# Designing a nanobody against a DUF4143 domain-containing protein

The target is a DUF4143 domain-containing protein from Bacteroidota, and the sequence used may be just one domain of it. The binder is a 118-residue nanobody, numbered sequentially along the chain and not by an antibody scheme.

Target sequence: MFRDELATALRAEGRTVNTEVYKWTPFGKRYMDLDVWHNGVNLGGIEAKVGGSRYLPLQKLKDAWLDANGYPVQLVKKPDGW

Starting nanobody: QVQLVESGGGLVQPGGSLRLSCVDSRSILSLYYKNWYRQAPGKERELVAALSPVGRTKYADSVKGRFTISRDNAKNTVYLQMRDLKPEDTAVYYCNLQSVIIGEEDPWGQGTQVTVSS

A model of the two together, with the target as the first chain:
Amino acid sequence: MFRDELATALRAEGRTVNTEVYKWTPFGKRYMDLDVWHNGVNLGGIEAKVGGSRYLPLQKLKDAWLDANGYPVQLVKKPDGW
Amino acid sequence: QVQLVESGGGLVQPGGSLRLSCVDSRSILSLYYKNWYRQAPGKERELVAALSPVGRTKYADSVKGRFTISRDNAKNTVYLQMRDLKPEDTAVYYCNLQSVIIGEEDPWGQGTQVTVSS
């Protein structure tokens, strides 16, 4: 599973990676595939996109708020051919 | 802002060896798929070797058993070890990183020439 491969790679680089973490926003909770920490510092969240799934307007709003409040969110996808 | 620098190319006789290097000074996160491509004159660019964040590899059939892709995360460097080189391996070799991050550019190097001739 692509998410699990990313978690494995991040942990191999010395990151602490929590899975399936909720983050509060004023627009509702945001579910993160991966929550990344390093040396006790939260580095932000990763959301894995699968196939043709869309990035919905409400998710964009929540993620923008999270980024503005110190929790950057990165959207990732597996490259074609893997 | 070019962050990929290839090196290690040159002129070599058939049967010889070269090790290509590709240095990336950007992020140390393993969010990239690493590729080596080559392009001979008059031909299309072809994938030679690829390395996933978890260490899975792919090779073109023409180089299997002769070429090895690897990385050194401490040096932010990707390698292509080429052995038993043949005249057909003559090409410009390019390093490419494929980011998993949506919207991020996939940088290419300038290329390094490998020439195999007697």

The site spans the target's N-terminal helix (F2 to E13), strand residues K49 and Q74 to V76, and the loop from K77 to W82. The nanobody's CDR1 and CDR2 meet the helix and loop, while CDR3 pairs with the backbone around L75 and K77. All structures and binding outcomes here are computed, and none has been tested experimentally.

Each step changes the nanobody and compares it with the parent sequence, the best design up to that point.

1. We begin with L29R, A50F, R56N and I102Y. In the parent, L29 grazes target E13, A50 rests against W82, R56 forms a salt bridge with E5, and I102 lies against K49 and L75 to K77, hydrogen bonding to L75 through the backbone. Once these changes are introduced, the nanobody is predicted to become a much weaker binder. It has no reliable placement on the target, and the loss cannot be assigned to any one change.

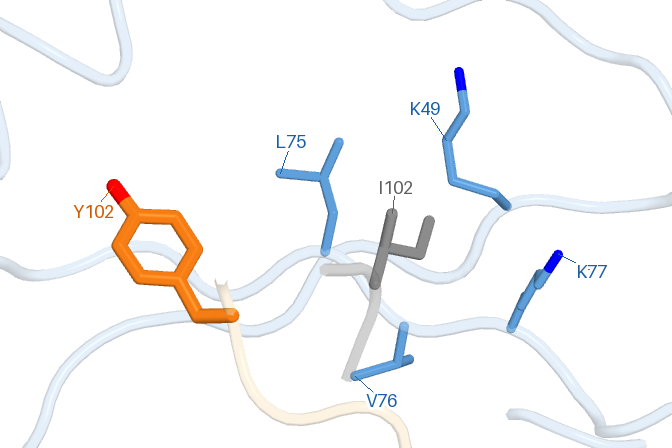
I102Y overlaid on the parent's pose beside target K49 and L75 to K77, with the old side chain gray, the new one orange and target residues blue. Here and below, any dashes link polar atoms that lie close in one sampled model; the text goes by what most predictions agree on, which may be fewer bonds.

2. I102Y now comes alone, replacing the isoleucine that sits on the target strand. The variant's affinity is estimated to be lower than the parent's, and its pose is uncertain. Isoleucine is compact, branched and well suited to strands, so I suspect a long phenol ring fits poorly where the backbones pair.

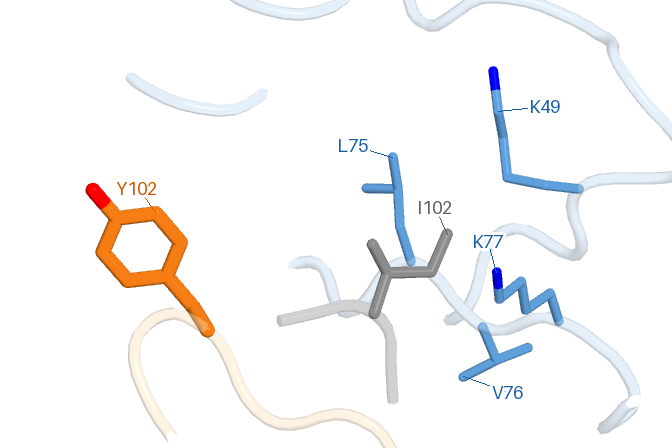
I102Y on the parent's pose, with target K49, L75, V76 and K77.

3. This step combines I28A, Y33W, L51M and I102F. Nanobody I28 brushes target E13 and R15, Y33 lies against P79 and W82, L51 just reaches W82, and I102 contacts the strand. My read of the prediction is a large loss in affinity. No dependable pose emerges. Another ring at 102 may contribute, but so may the larger ring at 33 or the other changes.

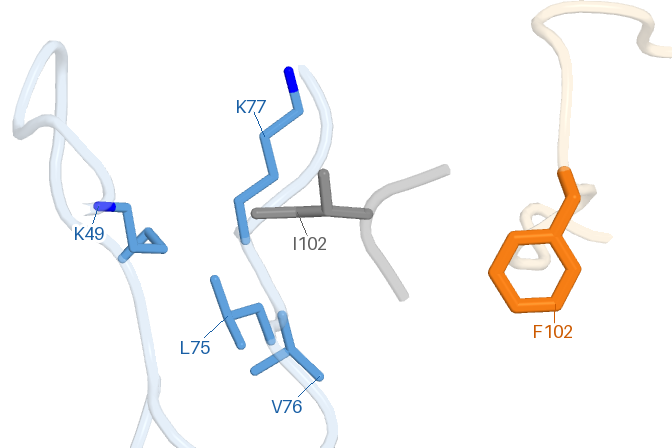
I102F overlaid on the parent complex near target K49 and L75 to K77.

4. Next come L29Y, K58L, V100Y and I102W. Besides the L29 and I102 contacts already described, K58 lies on target W82 and hydrogen bonds to the G81 backbone, while V100 touches F2, L6 and V76 and pairs with the K77 backbone. Carrying these changes, the nanobody is expected to bind more weakly than the parent. Its position is unresolved. Leucine cannot make the lysine's side-chain hydrogen bond, and the rings could crowd the strand, though neither effect is isolated.

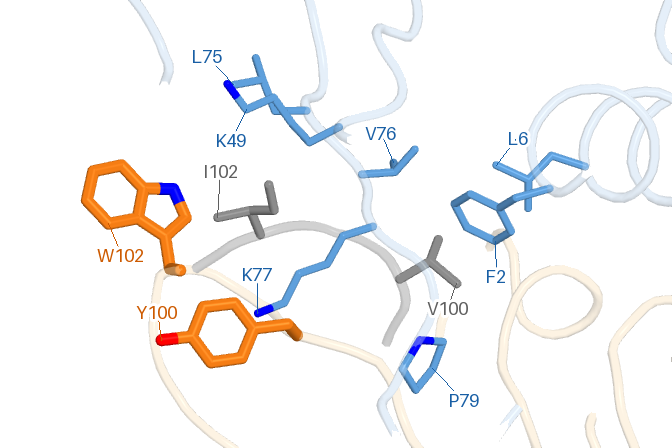
V100Y and I102W on the parent's pose, among target F2, L6, K49, L75 to K77 and P79.

5. I101L changes the residue between V100 and I102, which only skims target Q74, L75 and V76. The computed call is weakened binding, with no trustworthy pose. Such light contacts do not explain the loss. Perhaps isoleucine's branching near the backbone helps keep CDR3 extended.

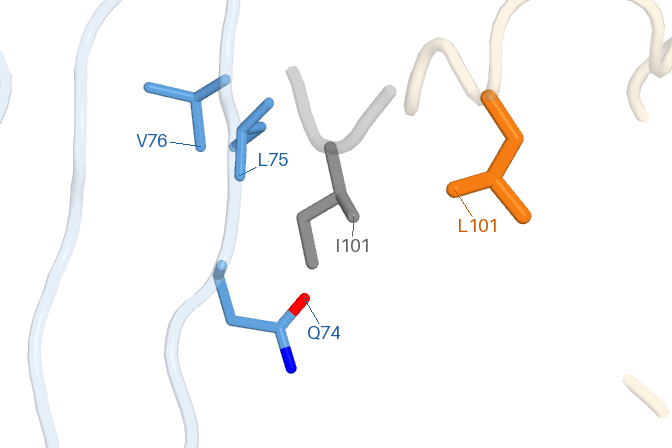
I101L overlaid on the parent's pose next to target Q74, L75 and V76.

6. A50F on its own replaces the methyl group that rests against target W82. The result is predicted to be a far looser binder than the parent, without a settled pose. The likely reason is space: alanine leaves room for the target's tryptophan, and a phenyl ring would compete for it.

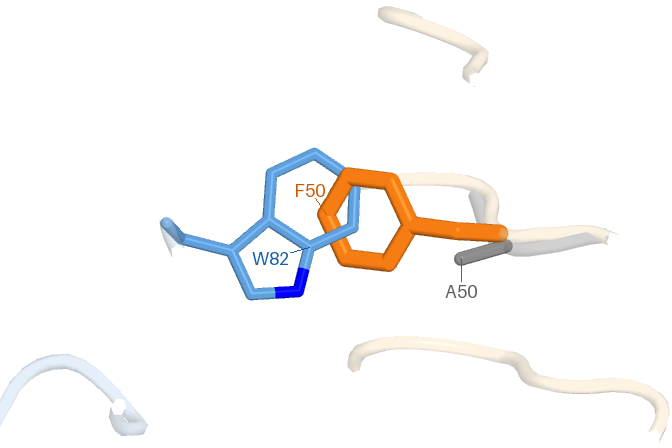
A50F on the parent's pose, facing target W82.

7. L29T swaps the leucine that grazes target E13 for a smaller, polar residue. With it, the nanobody is predicted to become neither tighter nor weaker. Threonine touches E13 just as lightly, which suggests the leucine adds little there. The parent is kept.

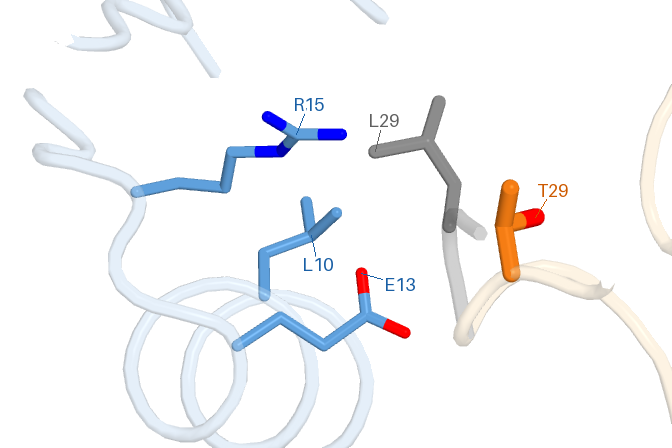
L29T with target L10, E13 and R15.

8. Here we have A50N, V54I, R56W and I102L. In the parent, A50 meets target W82, V54 lies against E5 and T8, R56 pairs with E5, and I102 sits on the strand. Affinity is estimated to be far below the parent's, and no convincing pose is found. Enlarging residue 50 is a suspect after step 6, but the changes cannot be separated.

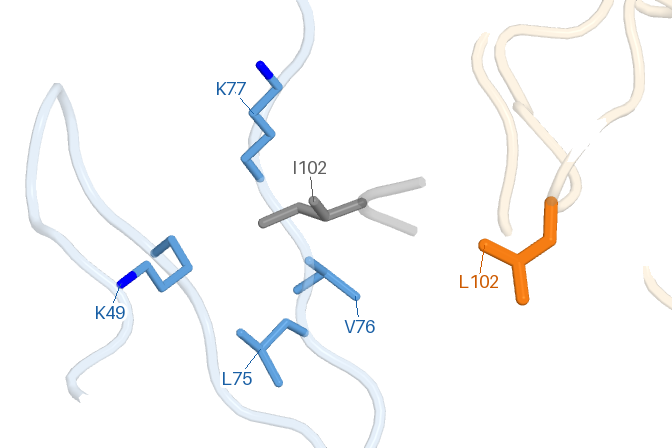
I102L overlaid on the parent's pose by target K49 and L75 to K77.

9. This step makes S30P, Y32R, P53L and Q98E. Nanobody S30 touches target A9 and hydrogen bonds to E13, Y32 has no persistent contact, P53 grazes A9, and Q98 rests on P79. I read the prediction as a gain in affinity, and this variant becomes the parent. L53 now packs against L6 and A9. P30 touches E13 without the hydrogen bond, R32 makes no lasting contact, E98 stays on P79, and V100 loses L6. Leucine covering the helix's nonpolar face is a plausible cause, but the credit belongs to the set.

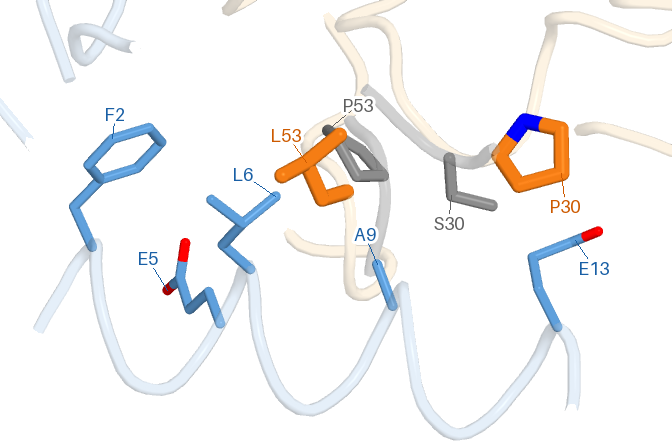
S30P and P53L along target F2, E5, L6, A9 and E13.

10. Y33D replaces the ring lying against target P79 and W82. Carrying it, the nanobody is expected to be a much weaker binder than the parent, and it cannot be placed with confidence. Aspartate probably costs the ring packing while also bringing a negative charge near target E5.

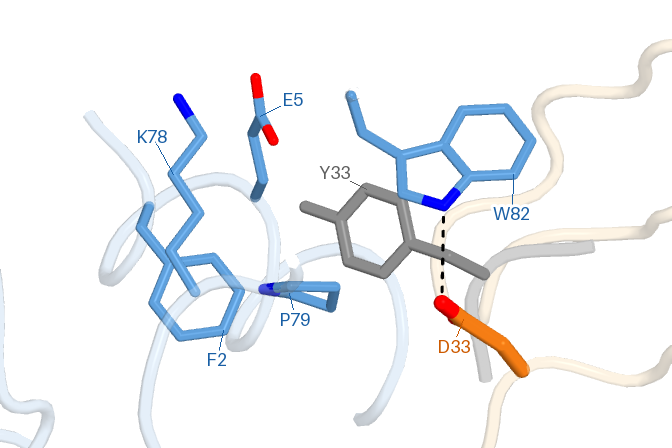
Y33D with target F2, E5, K78, P79 and W82.

11. L31I, S52D, L53Y and I102M come together. In the parent, L31 contacts target L10, S52 meets W82, L53 covers L6 and A9, and I102 lies on the strand. The computed verdict is greatly weakened binding, with no reliable pose. An acid near E5 or a bulky ring against the helix could be responsible, as could either remaining change.

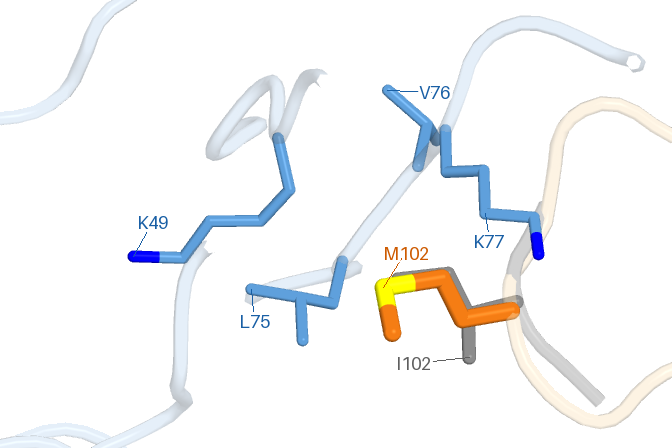
I102M beside target K49, L75, V76 and K77.

12. L29S changes a leucine that, in the current parent, has no consistent contact with the target. The result is predicted to be a tighter binder and is carried forward. Serine makes no consistent contact either, so the interface does not explain the gain. An effect on CDR1's shape is possible, although threonine made no real difference in the earlier parent.

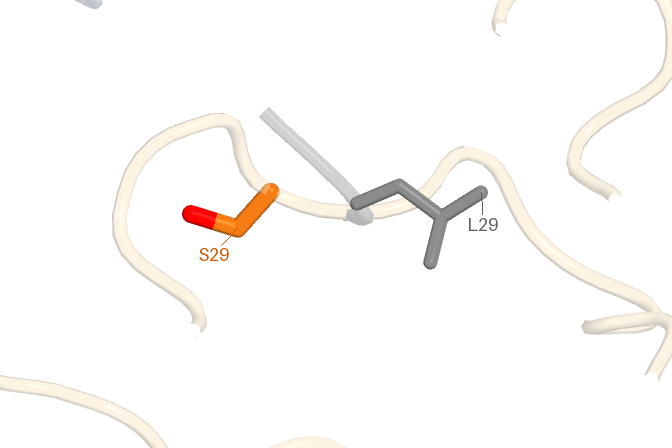
L29S, with the previous nanobody overlaid on the new pose and no target residue near enough to draw.

13. R56H replaces the arginine that forms a salt bridge with target E5 and now also rests on W82. Once it is introduced, predicted binding stays about the same. Histidine only brushes both residues, so the salt bridge seems dispensable, perhaps because water competes for the charges. The parent keeps its arginine.

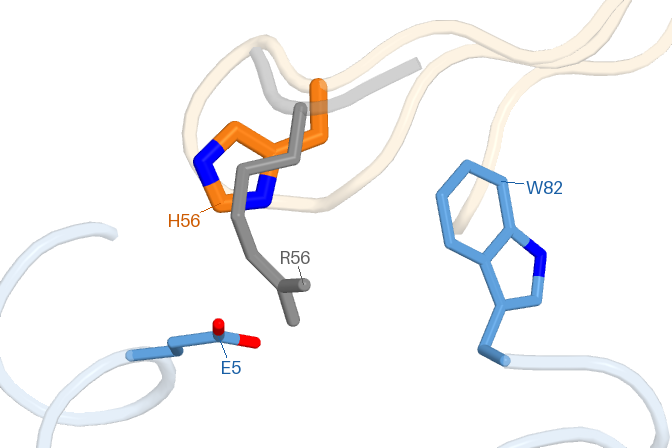
R56H with target E5 and W82.

14. S52N lengthens a small polar side chain that touches target W82. The variant's affinity is estimated to be higher than the parent's, and it becomes the new parent. N52 keeps the W82 contact and also packs against and hydrogen bonds to E5. Nanobody Y33 and the L53 backbone gain hydrogen bonds to E5 too, while R56 lets go of E5 and W82. The neutral amide apparently helps gather donors around the glutamate, a better arrangement than the salt bridge. Aspartate, tried among other changes in step 11, could not donate in this way.

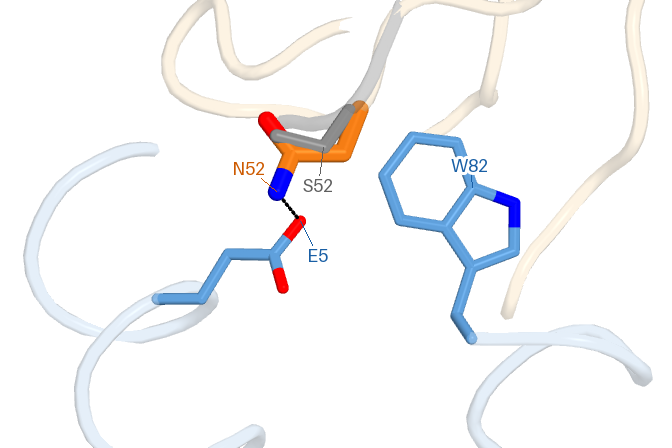
S52N with target E5 and W82.

15. We then make A50P, N52F, E98M and I102V. In the parent, A50 meets target W82, N52 contacts E5 and W82, E98 rests on P79, and I102 lies on the strand. My read of the prediction is a large drop in affinity, with the pose left undefined. Phenylalanine cannot supply the amide's hydrogen bond and proline may distort the nanobody's strand, but neither is tested alone.

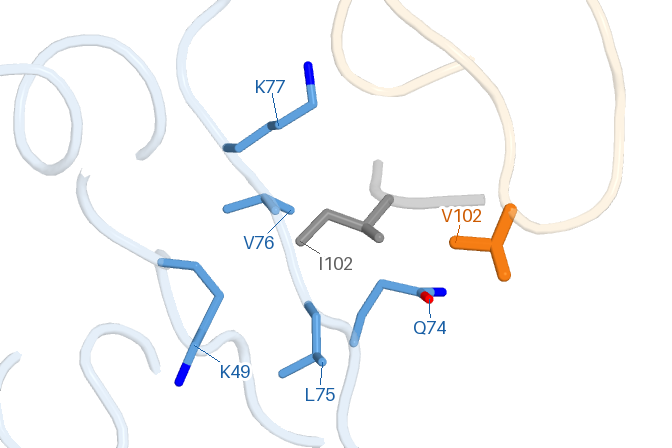
I102V on the parent's pose near target K49 and Q74 to K77.

16. D106S removes a charge from a CDR3 position with no stable target contact. Carrying it, the nanobody is expected to bind about as well as the parent. Serine also makes no lasting contact, and although Y33 picks up target F2, this brings no evident benefit. The change is not kept.

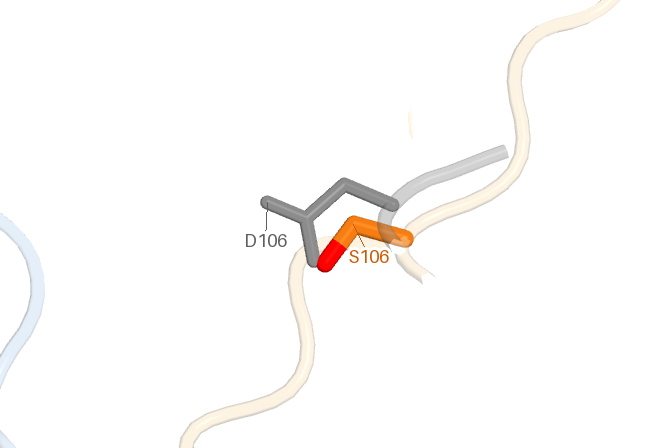
D106S, with no target residue close enough to draw.

The best design overall comes from step 14 and carries L29S, S30P, Y32R, S52N, P53L and Q98E. It is predicted to bind far better than the starting nanobody, with moderate confidence in the modelled interface.

Final nanobody: QVQLVESGGGLVQPGGSLRLSCVDSRSISPLRYKNWYRQAPGKERELVAALNLVGRTKYADSVKGRFTISRDNAKNTVYLQMRDLKPEDTAVYYCNLESVIIGEEDPWGQGTQVTVSS

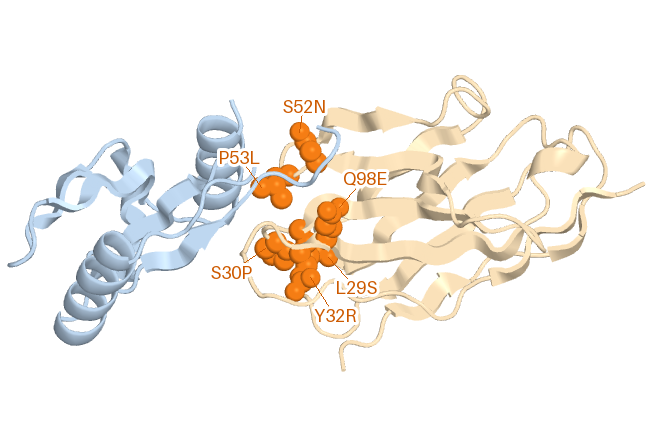
The whole final complex, with the target pale blue, the nanobody pale orange and side chains that differ from the start as orange spheres.

On the target's helix, the predictions favor neutral hydrogen-bond donors around E5, supplied by nanobody N52, Y33 and the L53 backbone. The salt bridge from R56 appears optional. Nonpolar side chains cover the rest of the helix in the best design: L53 on L6 and A9, V54 on E5 and T8, L31 on L10 and P30 on E13, though none is shown individually to be optimal. Away from the contacts, serine is preferred at nanobody position 29, for unclear reasons.

At the target's loop, the predictions favor tyrosine at nanobody position 33 against P79 and W82, and a small alanine at 50 beside W82. K58 adds a hydrogen bond to the G81 backbone, and E98 rests on P79. Along the target strand, they favor keeping the branched aliphatic run of V100, I101 and I102, with its backbone pairing to L75 and K77.

The clearest things to avoid are a bulky ring at nanobody position 50 and aspartate at 33, followed by tyrosine at 102 and leucine at 101, each of which lowers predicted affinity on its own. Every other replacement at 102 also comes in a variant predicted to bind less well, but always alongside other changes, so the evidence against those is weaker.